Researcher: The target is a PqqD family protein from Micromonosporaceae, possibly a single domain of it: MTGAAEPVYRVAPAGTAWRRAGDEIVVLDTTSSVYFGLDRSGALLWTRLVDGATSTELVAALTADTPVPAERAVADVRRFLDALLHHGLIQST

The starting binder is a nanobody, numbered sequentially along its chain: QVQLQESGGGLVQAGGSLRLSCKASGIILSESDNTWYRQAPGKERELVALIAVFIRITTVDSVKGRFTISRDNVQNTVYLEMNNLKPEDTAVYYCNATQLSSGLSYWGQGTQVTVSS

Where do they meet?

Modeller: The site combines target strands, including Val34 to Leu38, with helices carrying Gly42, Leu45, Leu62 and Asp76 to His87. From the binder's CDR2, Phe54 sits among the helices and Arg56 forms a salt bridge with target Glu24. Binder Asp33 and Leu100 both meet target Arg79. All structures and outcomes here are computed by a predictive model, and none is measured. Each step is compared with the reference, the best design so far.

Researcher: Would L100S hurt the binder's grip on the target?

Modeller: No, it is predicted to improve it, and Ser100 enters the reference. This CDR3 position rests against target Arg79 as either leucine or serine, but the pose shifts. Binder Leu50 and Val53 gain contact with target Phe36 and Phe80, and Ile57 forms a backbone hydrogen bond with target Gly37. Binder Asp33 loses its salt bridge, and Ile57 leaves target Phe36 and His87. The smaller side chain may let the binder settle more comfortably.

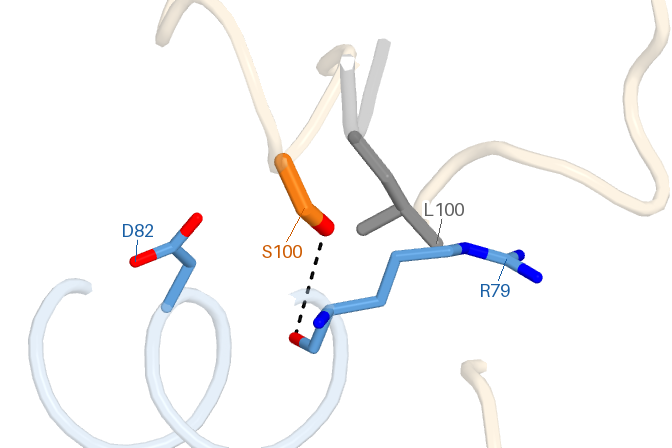
L100S near target Arg79 and Asp82, with the old binder laid onto the new pose, the old side chain gray, the new one orange and target residues blue. Here and below, any dashes link polar atoms that lie close in one sampled model; some don't hold up in repeat predictions, and the text doesn't count them.

Researcher: How does F54H change affinity for the target?

Modeller: It probably lowers it sharply, so Phe54 stays. The phenylalanine fills a pocket lined by target Ser41, Gly42, Leu45, Leu62, Asp76 and Phe80, while its backbone hydrogen-bonds to that of Asp39. With histidine, the model cannot place the binder reliably. A smaller, polar ring presumably suits those hydrophobic walls poorly.

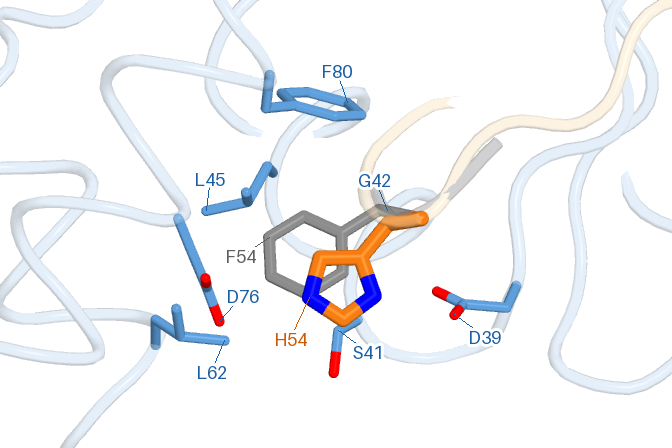
F54H with target Asp39, Leu45, Leu62 and Phe80.

Researcher: Up, down or flat: how does I57N affect binding?

Modeller: Up by a large margin in the prediction, and Asn57 is carried forward. In CDR2, Ile57 has a backbone hydrogen bond with target Gly37, whereas asparagine only grazes Tyr35 and Gly37. Neighbouring Thr58 now bonds to the Gly37 backbone, and binder Ser100 leaves target Arg79. Asparagine tolerates backbone shapes that isoleucine resists, so it may help the loop lie along the target strand.

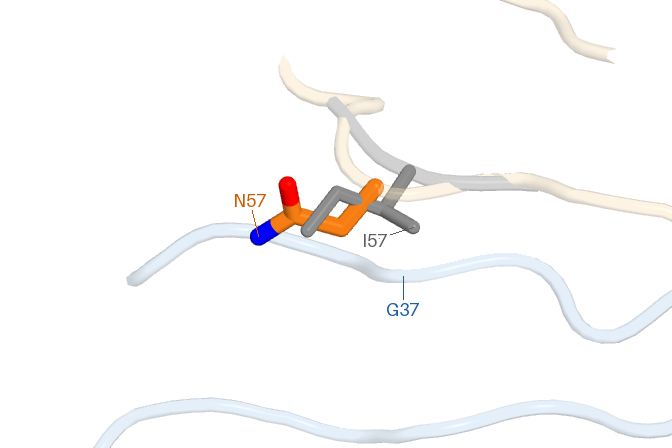
I57N beside target Gly37.

Researcher: Is T58L likely to gain or lose affinity?

Modeller: It is expected to lose a great deal, and the edit is dropped. Thr58, in CDR2, touches target Phe36 and hydrogen-bonds to Gly37. Leucine gives up that bond and lies against Val34 and Phe36. Binder Ile55 and Ser100 gain contacts, but Leu47 and Val60 come off target Val34, and Leu50 comes off Phe36. I infer that the extra bulk displaces its neighbours.

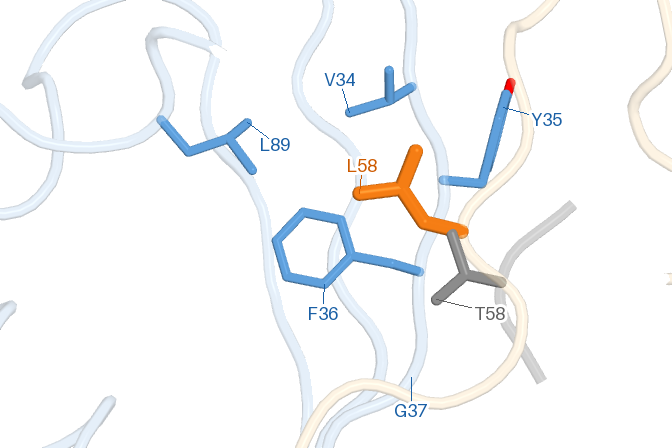
T58L with target Val34, Tyr35, Phe36, Gly37 and Leu89.

Researcher: Is F54V an improvement over the reference?

Modeller: No, it is a major predicted setback. Phenylalanine reaches target Leu45, Leu62 and Phe80, while the valine variant yields no trustworthy placement. Valine is hydrophobic but short, and probably leaves much of the pocket empty. Phe54 remains.

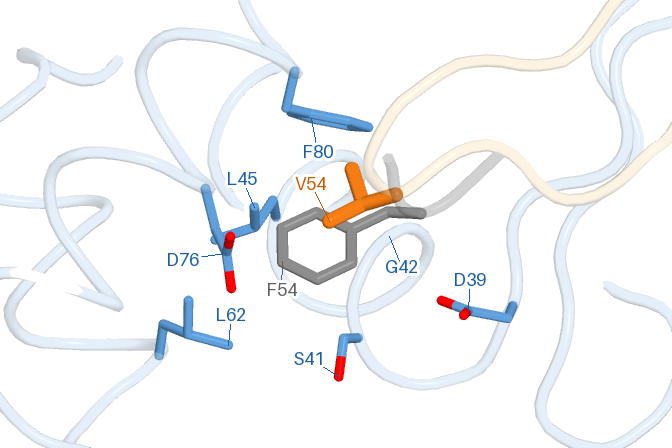
F54V with target Gly42, Leu45, Leu62 and Phe80.

Researcher: In your opinion, does F54Y push affinity up or down?

Modeller: Far down, according to the model, so it is not kept. Tyrosine retains the backbone bond to target Asp39 and touches the same pocket residues as phenylalanine, so the contacts do not explain the loss. Its hydroxyl may be crowded, or buried without a hydrogen-bond partner.

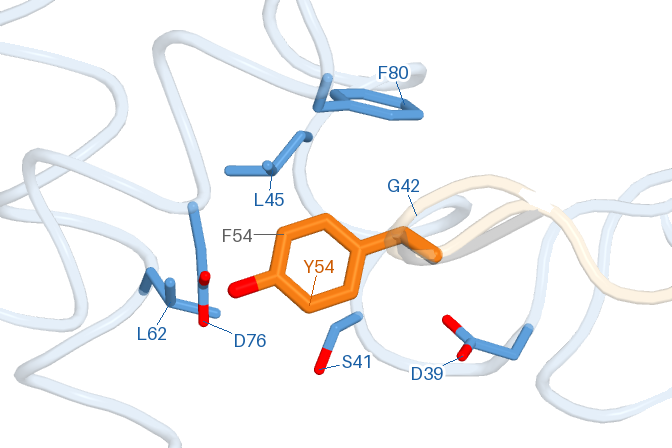
F54Y with target Asp39, Leu45, Leu62 and Phe80.

Researcher: Would N57Q hurt the binder's grip?

Modeller: Yes, predicted binding weakens greatly, and Asn57 stays. Where asparagine brushes the target strand, glutamine makes a backbone bond to Gly37, as isoleucine does. Binder Thr58 loses its own bond to Gly37, Leu47 leaves target Val34, and Ser100 moves from target Asp82 to Arg79. The amide group alone is apparently not enough, and asparagine's shorter shape may matter.

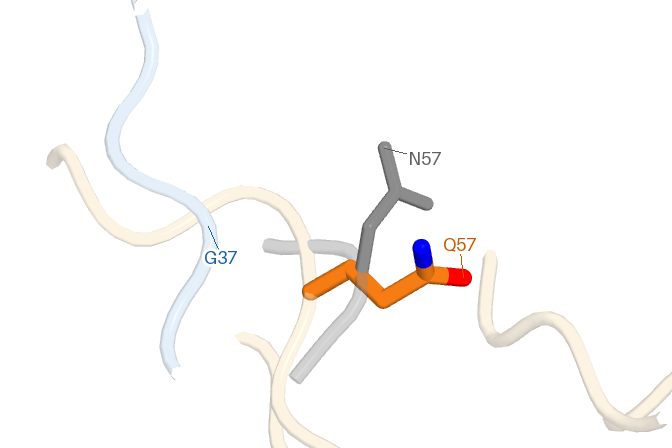
N57Q beside target Gly37.

Researcher: How does S100W change affinity?

Modeller: It lowers the predicted affinity, so serine stays. In the reference, Ser100 lies against target Asp82, but tryptophan rests on Arg79. Binder Ile55 gains target Phe36 and Leu38, while Leu47 leaves Val34, Val53 leaves Phe80, and Arg56 loses its salt bridge to Glu24. The large ring seems to disturb the fit well beyond CDR3.

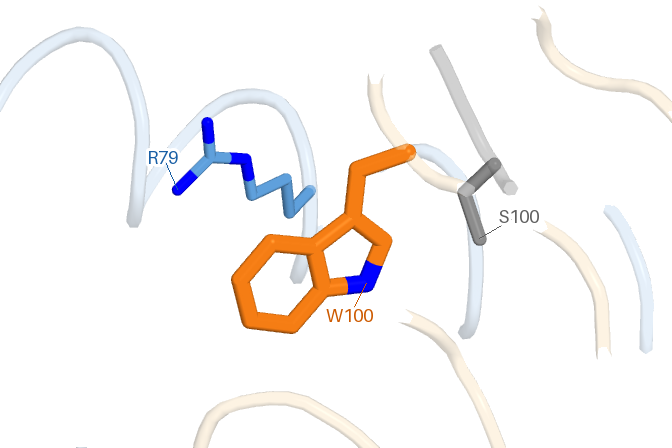
S100W near target Arg79, with the old binder laid onto the new pose.

Researcher: Up, down or flat for S100N?

Modeller: Steeply down in the model, and the reference stands. Asparagine also exchanges serine's contact with target Asp82 for Arg79, and binder Thr58 loses its bond to target Gly37. Polarity alone does not replace serine, and even this modest increase in size may be too much.

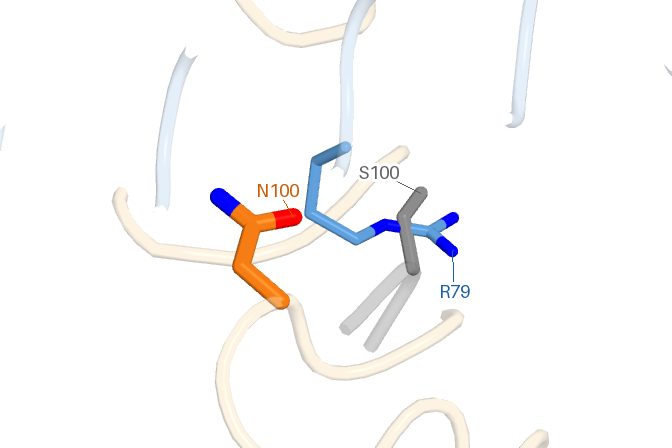
S100N near target Arg79, with the old binder laid onto the new pose.

Researcher: Is D33Y likely to gain or lose affinity?

Modeller: A large loss is predicted, so Asp33 remains. This CDR1 aspartate only skims target Ala83. Tyrosine lies against Ala83, His86 and His87 and hydrogen-bonds to His87, while binder Glu31 and Ser100 gain contact with target Arg79. These additions do not account for the result, which shows that a design can touch more of the target and still fare worse.

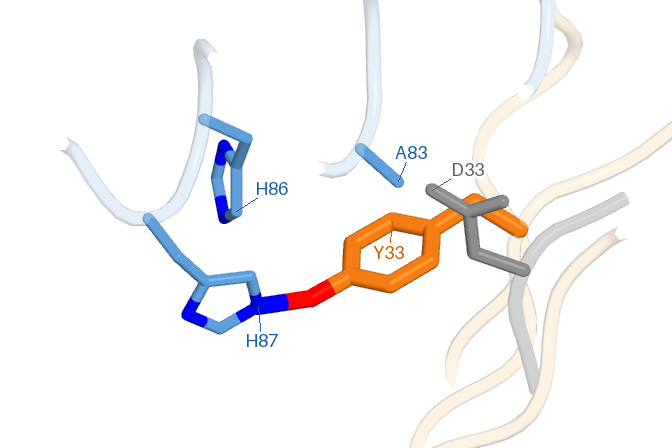
D33Y with target Ala83, His86 and His87.

Researcher: Is S100R an improvement over the reference?

Modeller: No, its computed binding is much weaker, and it is set aside. Arginine leaves serine's place at target Asp82 for Arg79, and binder Thr58 again loses its bond to target Gly37. Like charges may repel, but neutral leucine, tryptophan and asparagine also trail serine, so size is the likelier common cause.

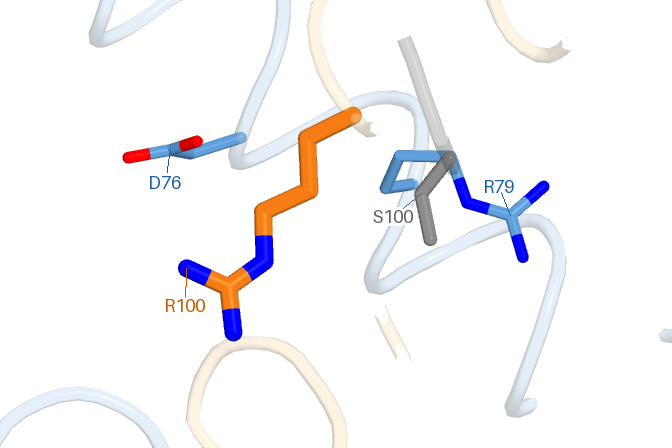
S100R near target Asp76 and Arg79, with the old binder laid onto the new pose.

Researcher: Do you think R56L pushes affinity up or down?

Modeller: Strongly down, by prediction, so Arg56 stays. Leucine keeps the backbone bond to target Gly37 and touches Asp39, but loses arginine's salt bridge to Glu24. A hydrophobic side chain between those acidic residues probably cannot make up for the missing charge.

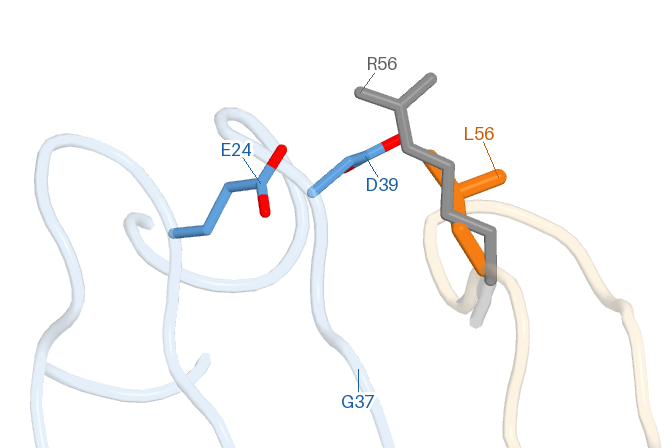
R56L with target Glu24, Gly37 and Asp39.

Researcher: Would N57H hurt the binder's grip?

Modeller: Yes, it is expected to weaken it severely, and is not adopted. Histidine replaces asparagine's light touch with a backbone bond to target Gly37. As with glutamine, binder Thr58 loses its bond there, Leu47 leaves target Val34, and Ser100 meets Arg79. This suggests that position 57 matters through loop shape more than through direct side-chain contact.

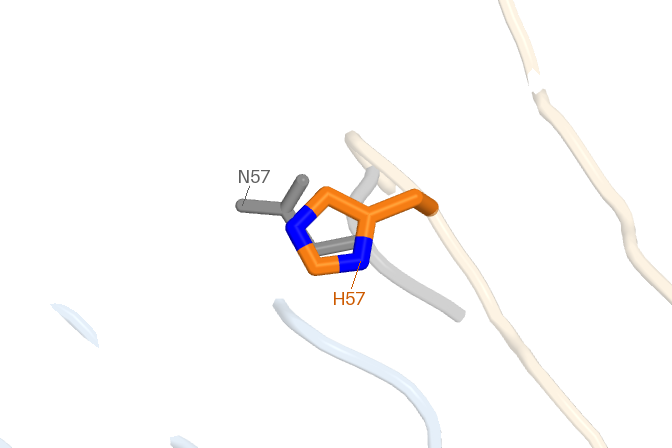
N57H, with no target residue close enough to be drawn.

Researcher: How does F54L change affinity?

Modeller: Modelled affinity falls a long way, so Phe54 is retained. Leucine keeps the backbone bond to target Asp39 and touches Gly42 and Phe80, but loses the rest of the pocket, including Leu45 and Leu62. Binder Asp61 also leaves target Ser33, and new contacts from binder Glu31, Ile55 and Ser100 do not compensate. The pocket seems to need the full reach of a phenyl ring.

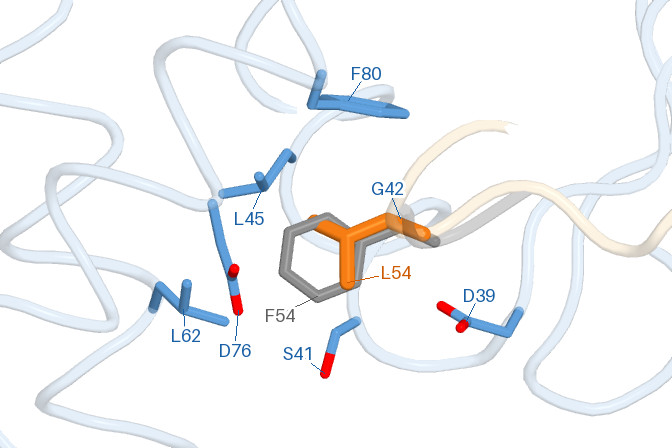
F54L with target Asp39, Gly42, Leu45, Leu62 and Phe80.

Researcher: Up, down or flat for T58G?

Modeller: Up in the prediction, and Gly58 joins the reference. Glycine gives up threonine's hydrogen bond to target Gly37 and only skims Tyr35 and Phe36. Binder Val53 leaves target Phe80, but Glu31 gains a salt bridge to target Arg79, and Asp33 a hydrogen bond to target His87. So threonine's bond is dispensable. Given the result with leucine, room or flexibility probably matters more here.

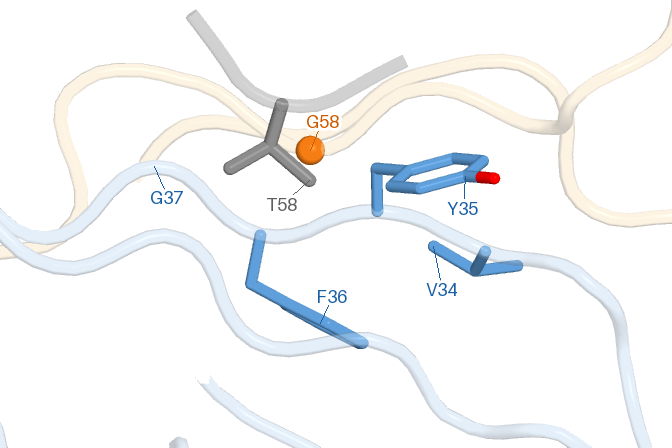
T58G with target Val34, Tyr35, Phe36 and Gly37.

Researcher: Is R56K likely to gain or lose affinity?

Modeller: Likely neither: predicted affinity holds about level, and the reference keeps arginine. Lysine preserves the salt bridge to target Glu24 and the backbone bond to Gly37, and lies against both residues. Binder Ile55 also gains target Phe36. Either long, positive side chain appears to serve.

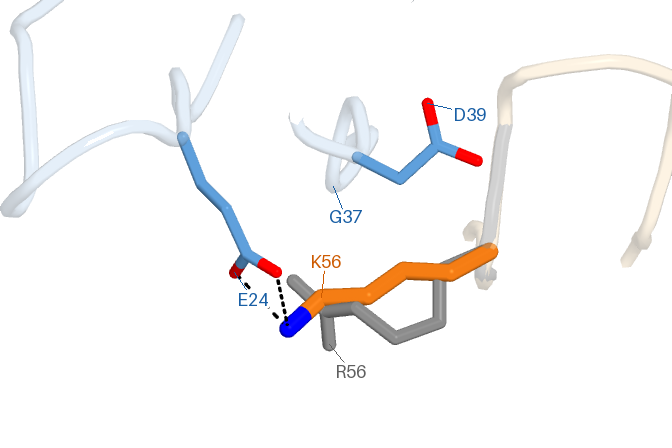
R56K with target Glu24, Gly37 and Asp39.

Researcher: Is T59S an improvement over the reference?

Modeller: No, it is a predicted step backward, and Thr59 stays. Both residues make the same backbone bond from CDR2 to target Tyr35. Binder Val53 and Ile55 gain target Phe80 and Phe36, but Glu31 and Asp33 lose their links to target Arg79 and His87. Threonine's branched side chain favors an extended backbone, which may help keep the binder aligned.

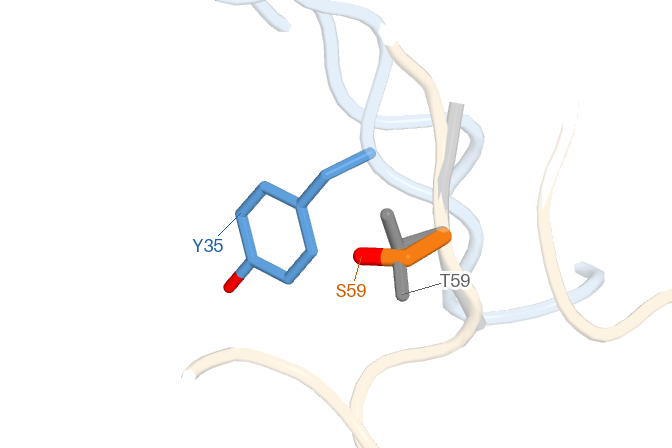
T59S beside target Tyr35.

Researcher: Would you say R56Y pushes affinity up or down?

Modeller: Down, with a large computed loss, so Arg56 remains. Tyrosine keeps the backbone bond to target Gly37 and spreads over Glu24, Gly37, Leu38 and Asp39, but offers Glu24 only a hydrogen bond in place of the salt bridge. Binder Ser100 also loses its contact and hydrogen bond with target Asp82. Together with leucine and lysine, this points to a need for positive charge.

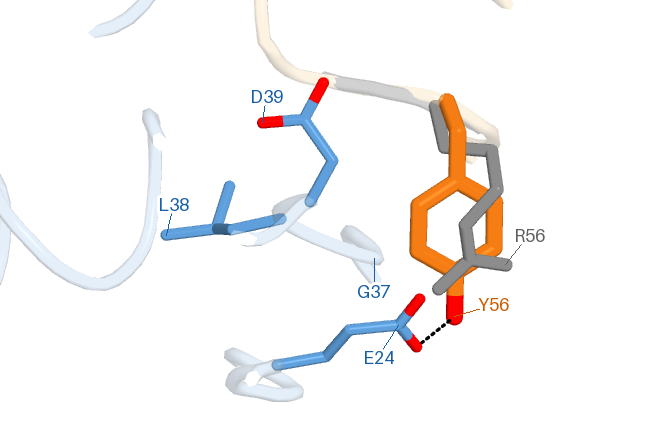
R56Y with target Glu24, Gly37, Leu38 and Asp39.

Researcher: Which design is best overall?

Modeller: The one carrying L100S, I57N and T58G, with a confidently modelled interface and far better predicted binding than the start: QVQLQESGGGLVQAGGSLRLSCKASGIILSESDNTWYRQAPGKERELVALIAVFIRNGTVDSVKGRFTISRDNVQNTVYLEMNNLKPEDTAVYYCNATQSSSGLSYWGQGTQVTVSS

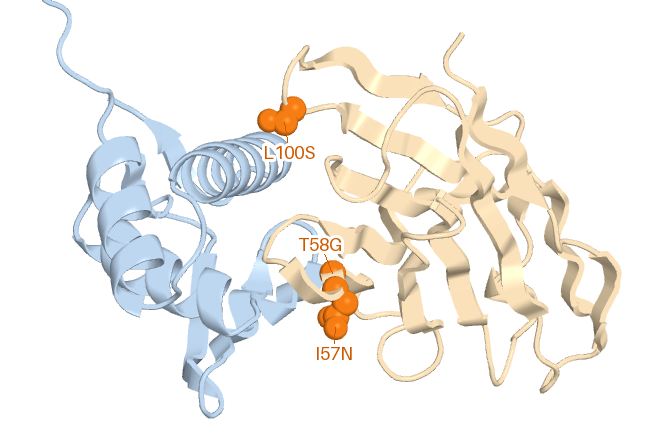
The final complex, with the target pale blue, the binder pale orange and the side chains that differ from the start as orange spheres.

Researcher: What does this target want from a binder?

Modeller: The predictions favor an interface built around CDR2. Binder position 54 wants phenylalanine in the pocket formed by target Leu45, Leu62 and Phe80, and position 56 wants arginine or lysine facing target Glu24. Binder Arg56, Asn57, Thr59 and Asp61 pair through their backbones with target Gly37, Tyr35 and Ser33, and asparagine, glycine and threonine are the preferred residues at 57, 58 and 59. Binder Leu47, Leu50, Ile55 and Val60 supply hydrophobic contact along that strand.

On the helix side, the predictions favor a small serine at binder position 100, hydrogen-bonded to target Asp82, and keeping Asp33 near target His87, with binder Glu31 reaching target Arg79. They argue against smaller or more polar residues at 54, neutral ones at 56, and added bulk at 33, 57, 58 or 100, even when it creates new contacts.